The target is a hemerythrin-like metal-binding protein from Propionivibrio, or possibly one domain of it.

Target sequence: MDMQLAEWSDKLEFGLPRIDSQHKQLFDLAATFAGNGDQIRVMKSLVMLSNYAKVHLRDEEEMLASLKYPELEAHKRLHAEFKDMLIKLLDNARQLSLDEIAKEVQYLIYGWFYNHIMQADVEYVPWVRTHSLKALG

The site is mostly helical. It centres on the target's C-terminal stretch from Val128 to Gly137, with Gly15 to Arg18, Met63 and Leu67 alongside. The binder is a nanobody, numbered sequentially along its chain rather than by an antibody scheme.

Starting nanobody sequence: QVQLQESGGGLVEAGGSLRLSCLGSGLVSTLIERGWFRQAPGKEREFVASIATDGDDTNYADSVKGRFTISRDNAKNTVYLQMSSLKPEDTAVYYCAGPTNDLTIVWGQGTQVTVSS

The predicted pose of the binder on its target:
């Protein structure tokens, strides 16, 4: 199935500033991969993107756990798929051209992660907006 | 920043009714939810009811279902708790709370509700 690629836009915002800014930062980091530059800078940027993504996914999962989100385990499985793809890119990056790295990052963020936001993250928003207080006790 | 202020508490006979109000001031547009907790002497604070800022989603504790109704008036920045069929065990300080969109919880100062038998 062909995955549509999309750049960041305000339609991806949920009105949850921490989550929204983390999502946007991933797109901003992905935008720095243009197929040019030098290998050292590009590899540093890829490590930075990977670390930021892992922290974001952990923060999101911790938030959902604290809110007792019923579909958390299914959501974590989607995150595991993303992390596996990112690890494979990091492992293979030395064997890729800078243009190939840029295309892989675009697929991961503008493709997979964009669709994850629009199809999976959107599903937890009503829960967050109605269960923050009940989760306290 | 957001501030919440409760009103409407007081003394009422068992079986009676009260309406509590939670007025928001300041950056109220940042609130994603508002609700009520209560704390009786010697007990832990417990959830009572909540309502989303957008839409009509509500939650109620089992102990108040069918007797309490939460509602909101966004034009007045106010959330209401209509309490009916009050029982002595409803006696508590009632607190309004609201998470902001960064999930920080804002609390009011509380209003006393006392139900006499």
């Amino acid at each position: 199935m062909d995955m549509q690629l999309a750049e960041w836009s305000d339609k991806l915002e949920f009105g949850l500033p921490r989550i929204d800014s983390q999502h946007k930062q991933l797109f901003d980091l992905a935008a720095t991969f243009a197929g040019n530059g030098d290998q050292i800078r590009v590899m540093k940027s890829l490590v930075m993107l990977s670390n930021y993504a892992k922290v974001h996914l952990r923060d999101e999962e911790e938030m959902l756990a604290s809110l007792k989100y019923p579909e958390l385990e299914a959501h974590k499985r989607l995150h595991a798929e993303f992390k596996d793809m990112l690890i494979k890119l990091l492992d293979n990056a030395r064997q890729l051209s800078l243009d190939e790295i840029a295309k892989e990052v675009q697929y991961l963020i503008y493709g997979w992660f964009y669709n994850h936001i629009m199809q999976a993250d959107v599903e937890y928003v009503p829960w967050v907006r109605t269960h923050s207080l009940k989760a306290l006790g | 920043q957001v501030q919440l202020q409760e009103s409407g508490g007081g003394l009422v006979e068992a079986g009676g009714s009260l309406r509590l109000s939670c007025l928001g001031s300041g950056l109220v547009s940042t609130l994603i939810e508002r609700g009520w907790f209560r704390q009786a002497p010697g007990k832990e604070r417990e959830f009572v009811a909540s309502i989303a800022t957008d839409g009509d989603d509500t939650n109620y504790a089992d102990s108040v279902k069918g007797r309490f109704t939460i509602s909101r008036d966004n034009a007045k920045n106010t959330v209401y708790l209509q309490m009916s069929s009050l029982k002595p065990e409803d006696t508590a300080v009632y607190y309004c709370a609201g998470p902001t969109n960064d999930l920080t919880i804002v609390w009011g100062q509380g209003t006393q509700v006392t139900v006499s038998s």

All structures and binding outcomes here are computed predictions, not measurements. Each variant makes one swap in the baseline, the best design up to that point, and is compared with it.

Changing isoleucine 32 to tyrosine, in CDR1, is expected to hurt badly. Ile32 rests against the target's Arg129, whereas the tyrosine variant cannot be placed on the target with confidence. The ring may be too bulky here, though no reliable structure shows this.

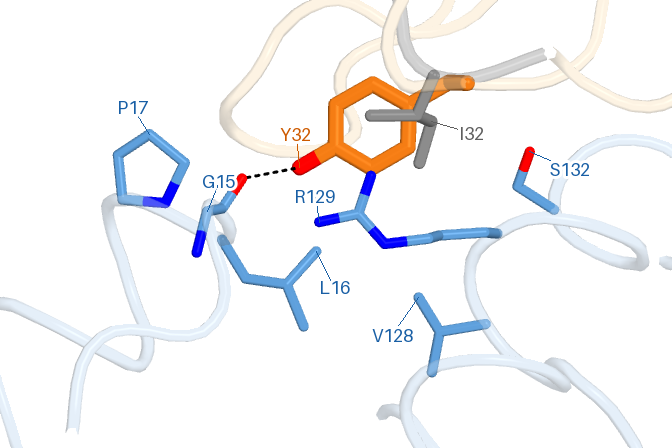
Isoleucine 32 to tyrosine, with the old side chain in gray, the new one in orange and target residues, including Leu16 and Arg129, in blue. Each close-up shows one of several predicted models, with close polar atoms joined by dashes; a bond that most other predictions lack is treated as absent in the text.

Proline 99 to valine, in CDR3, is superior by a wide margin on the score and becomes the baseline. Both residues lie against the target's Ser132 and Leu133, so the contacts do not explain the gain. Valine may fit that surface more closely, or losing proline's ring may let the loop settle better.

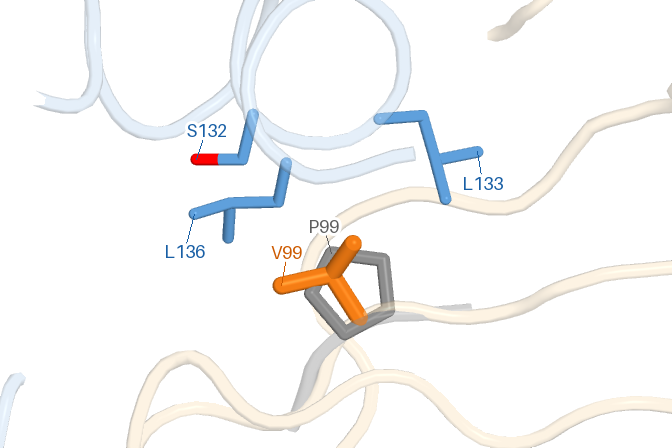
Proline 99 to valine, shown with target Ser132, Leu133 and Leu136.

Further along CDR3, leucine 103 to phenylalanine is predicted to be very harmful. Leucine touches the target's Met63 and Val128, but phenylalanine keeps only Val128. Although the binder's Ile32 now reaches target Leu16, the rigid ring seems a poor match for this hydrophobic patch.

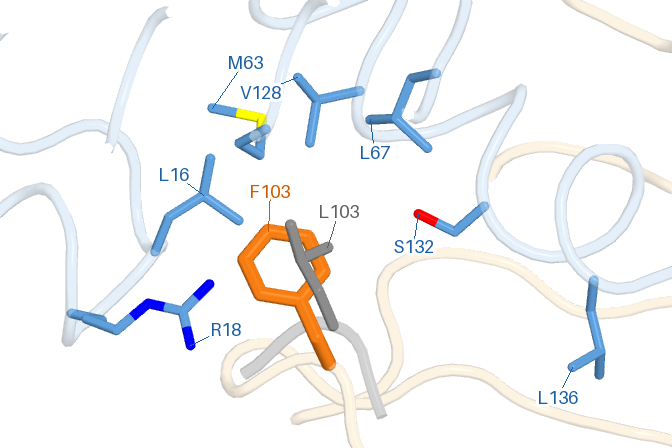
Leucine 103 to phenylalanine, shown with target Met63, Leu67 and Val128.

Alanine 97 to tryptophan, at the base of CDR3, is far inferior by the score. Alanine only grazes the target's Leu133, and with tryptophan no dependable complex emerges. There is probably too little room for an indole ring.

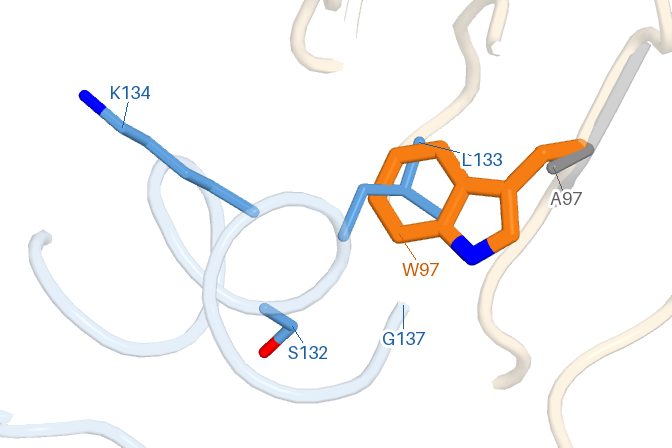
Alanine 97 to tryptophan, laid onto the earlier design's pose beside target Leu133 and Lys134.

In CDR2, alanine 52 to glycine is predicted to be harmless but no improvement, so alanine stays. Either residue just brushes the target's Arg129 and Thr130, suggesting that the methyl group contributes little. A new contact between the binder's Trp107 and target Leu136 brings no net gain.

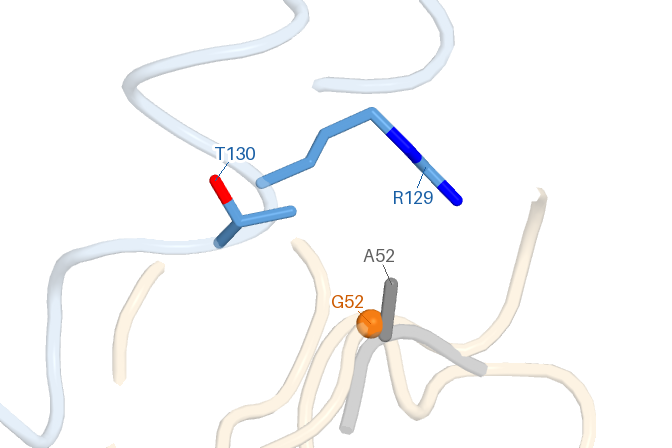
Alanine 52 to glycine, shown with target Arg129 and Thr130.

Isoleucine 32 to leucine is expected to help, and it joins Val99 in the baseline. Leucine keeps the contact with the target's Arg129 and adds Leu16. Branching one carbon further from the backbone, it plausibly spans the gap between Leu16 and the hydrocarbon part of the arginine better. In CDR3, Leu103 also picks up target Leu136, and Ile105 picks up Gly137.

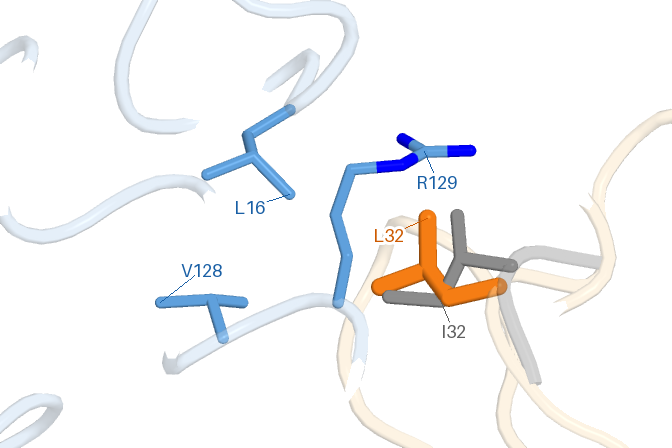
Isoleucine 32 to leucine, shown with target Leu16, Val128 and Arg129.

Swapping glutamate 33 to arginine, in CDR1, is predicted to be severely harmful. Glutamate sits against the target's Arg129, Thr130 and Leu133 and hydrogen bonds to the backbone of Ser132 and Leu133. With arginine, the binder's placement becomes uncertain. A longer, positive side chain presumably cannot replace the carboxylate as a hydrogen-bond acceptor.

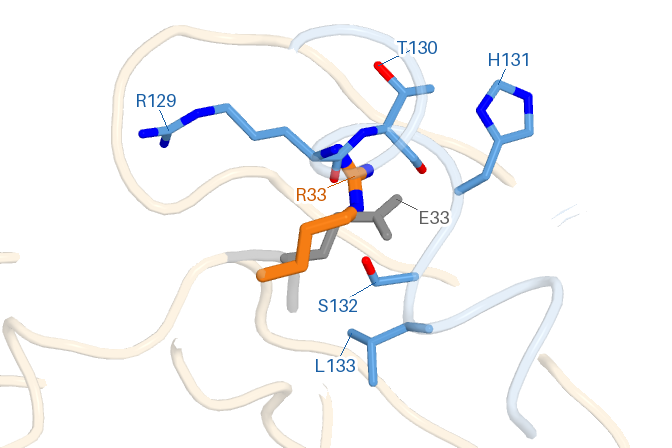
Glutamate 33 to arginine, shown with the target stretch from Arg129 to Leu133.

Leucine 103 to arginine is expected to hurt a great deal. Arginine keeps the target's Met63 and hydrogen bonds to Ser66, but gives up Leu136. The binder's Phe37 and Ile105 lose target Gly137, while Phe37 gains Leu136 and Phe47 gains Leu133 and Gly137. The new bond apparently does not repay putting a large, charged group on a hydrophobic patch.

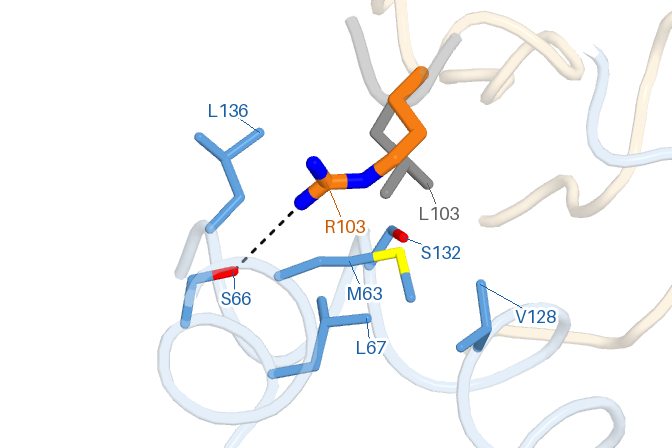
Leucine 103 to arginine, shown with target Met63, Ser66 and Leu136.

The score rates alanine 52 to leucine as much inferior. Leucine presses on the target's Arg129 and Thr130, which alanine hardly reaches. However, the binder's Leu32 loses target Leu16, and Glu33 loses both Arg129 and its hydrogen bond to the Ser132 backbone. The extra bulk seems to push CDR1 out of position, at a cost that a new contact from Ile105 to target Leu133 does not offset.

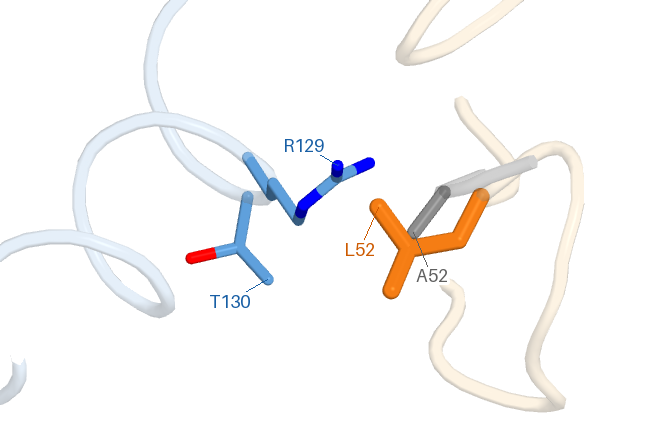
Alanine 52 to leucine, shown with target Arg129 and Thr130.

Glutamate 33 to methionine is also expected to hurt heavily. In place of glutamate's hold on the backbone of target Ser132 and Leu133, there is no trustworthy binding arrangement. Methionine is neutral and similar in size, so the shared problem with arginine is likely the missing carboxylate.

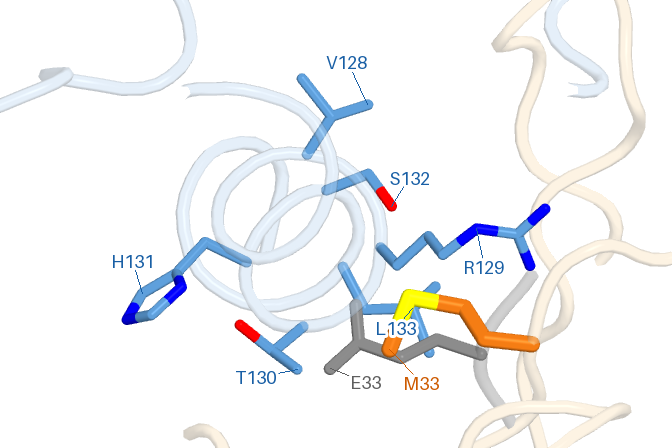
Glutamate 33 to methionine, shown with target Arg129, Thr130, Ser132 and Leu133.

Leucine 32 to asparagine is predicted to be harmful. Asparagine trades packing on the target's Leu16 and Arg129 for a hydrogen bond to the Gly15 backbone. The binder's Ser50 and Ala52 gain contacts, including a hydrogen bond from Ser50 to the target's Thr130 backbone, while Leu103 and Ile105 lose target Leu136 and Gly137 respectively. Nonpolar packing appears to be worth more here than the polar bond.

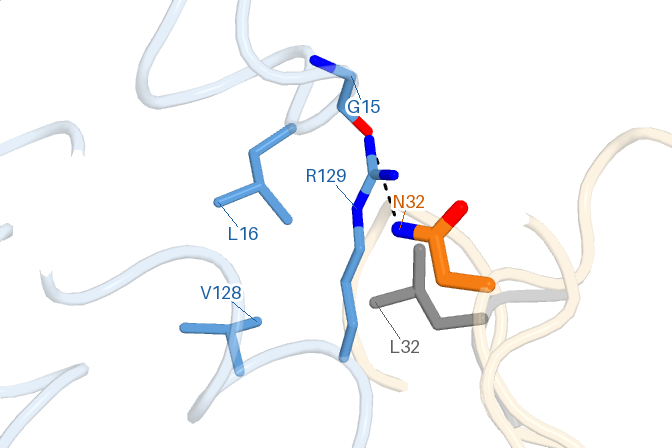
Leucine 32 to asparagine, shown with target Gly15, Leu16 and Arg129.

With leucine 103 to valine, the score is about level, and leucine is retained. Valine keeps the target's Met63 and exchanges Leu136 for Leu67, while the binder's Val99 takes up Leu136. Other small gains and losses seem to cancel. Unlike phenylalanine or arginine, a smaller aliphatic side chain appears to suit the patch as well as leucine does.

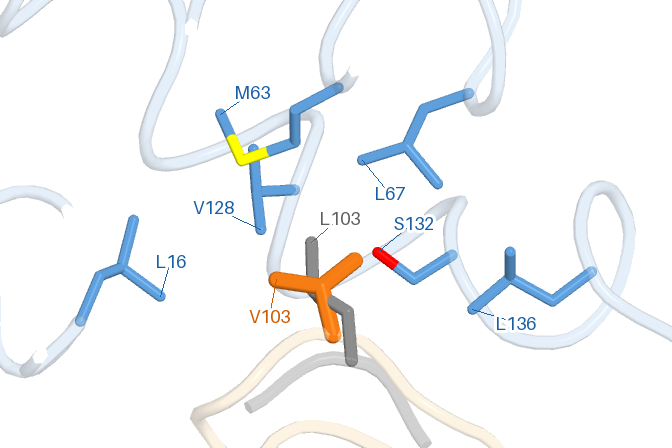
Leucine 103 to valine, shown with target Met63, Leu67 and Leu136.

In CDR3, glycine 98 to serine is markedly inferior by the score. Glycine skims the target's Leu133, and serine makes no consistent contact. The binder's Glu33 gains a contact with target His131 and a hydrogen bond to Ser132, but Val99 loses Ser132, Leu32 loses Leu16 and Phe37 loses Gly137. The loop may need glycine's small size or backbone freedom to seat Val99.

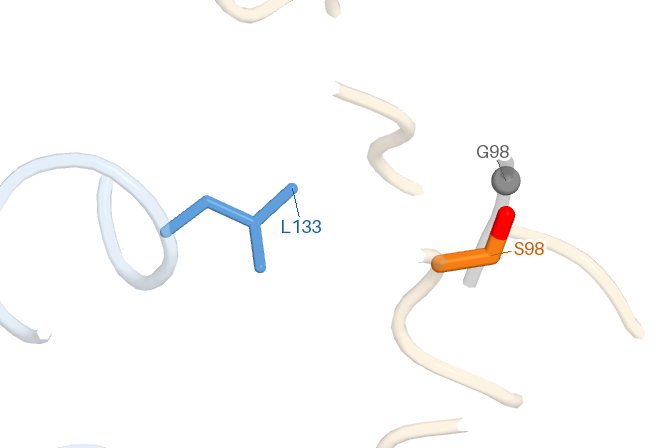
Glycine 98 to serine, shown with target Leu133.

Leucine 32 to tyrosine is predicted to be strongly harmful. Tyrosine keeps the target's Leu16 and Arg129 and adds Val128. The binder's Ser50, Ala52 and Ile105 gain contacts too, although Ile105 loses target Gly137. These contacts do not account for so large a drop, but the result agrees with the earlier tyrosine swap and suggests that the ring fits poorly.

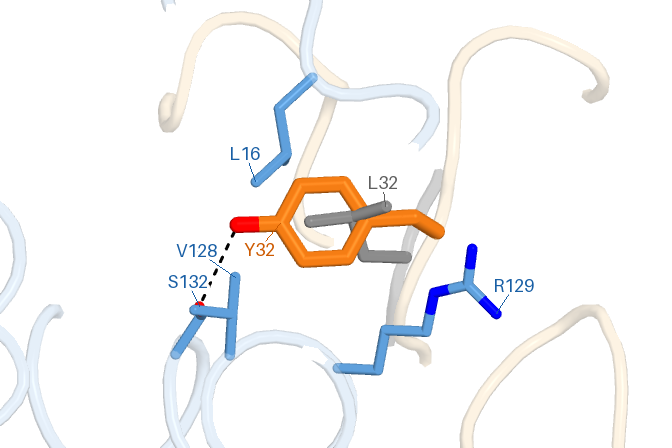
Leucine 32 to tyrosine, shown with target Leu16, Val128 and Arg129.

Changing leucine 32 to alanine is expected to hurt substantially. Alanine loses the target's Leu16 and scarcely reaches Arg129, so it is probably too short to fill the space. The binder's Ala97 gains target Leu133, but Asn59 loses its hydrogen bond to the Thr130 backbone and Ile105 leaves Gly137.

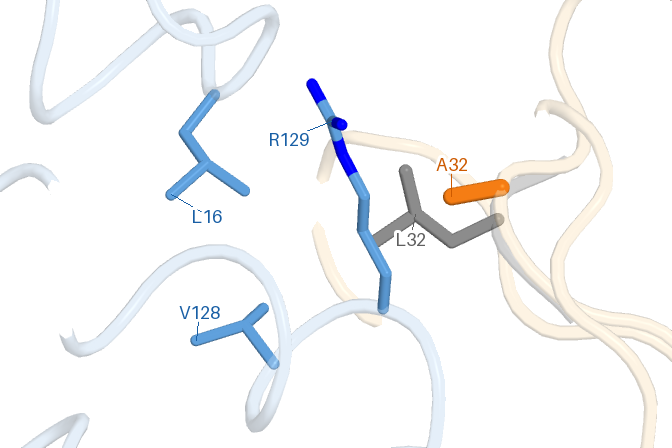
Leucine 32 to alanine, shown with target Leu16, Val128 and Arg129.

Alanine 97 to tyrosine comes out far inferior by the score. Alanine's light touch on the target's Leu133 gives way to a complex that cannot be modelled with confidence. As with tryptophan, crowding by a large ring is the likely cause.

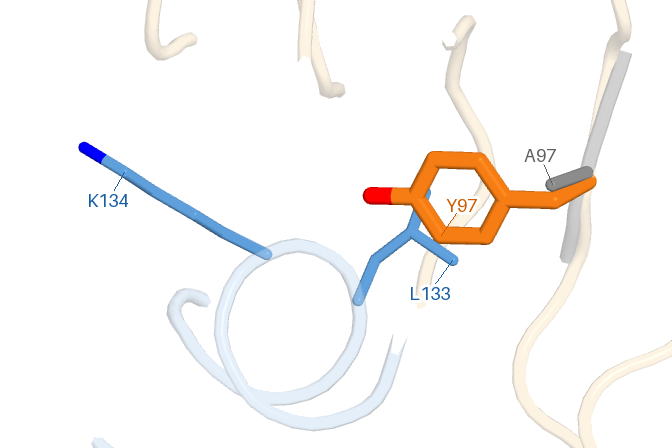
Alanine 97 to tyrosine, laid onto the earlier design's pose beside target Leu133 and Lys134.

The best design overall carries two swaps, proline 99 to valine and isoleucine 32 to leucine. It is far superior to the starting nanobody by the score, and its interface is predicted with confidence.

Final nanobody sequence: QVQLQESGGGLVEAGGSLRLSCLGSGLVSTLLERGWFRQAPGKEREFVASIATDGDDTNYADSVKGRFTISRDNAKNTVYLQMSSLKPEDTAVYYCAGVTNDLTIVWGQGTQVTVSS

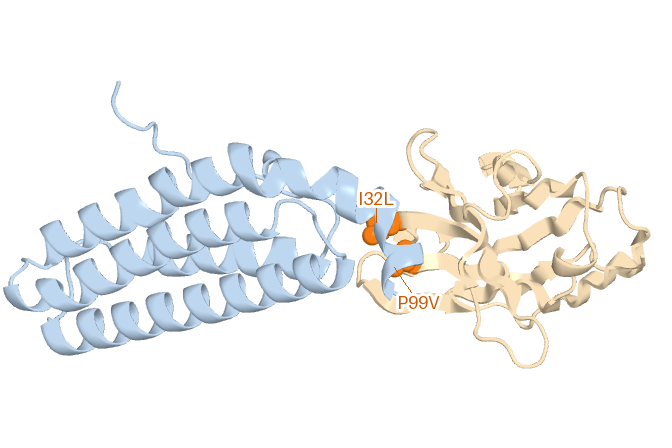
The whole final complex, with the target in pale blue, the binder in pale orange and the side chains that differ from the start as orange spheres.

Against this target, the predictions favor medium-sized aliphatic side chains around a polar anchor. The anchor is the binder's Glu33, which hydrogen bonds to the backbone of target Ser132 and Leu133. Position 32 does best with leucine, spanning target Leu16 and Arg129. Position 99 prefers valine to proline against Ser132 and Leu133, and position 103 takes leucine or valine beside Met63.

Other binder residues support the modelled interface but are untested by swaps. Asp54 forms a salt bridge with target Arg129, Asp57 and Asn59 engage Thr130, and Asn101 meets Pro17. Phe37, Phe47, Ile105 and Trp107 together cover the target's Leu133, Lys134, Leu136 and Gly137.

The predictions also favor keeping the binder small where it only brushes the target, with alanine or glycine at 52, alanine at 97 and glycine at 98. They argue against replacing Glu33, against aromatic rings at 32, 97 or 103, against alanine or asparagine at 32, and against arginine at 103. Here an added contact or hydrogen bond is not expected to help if it costs the packing already in place.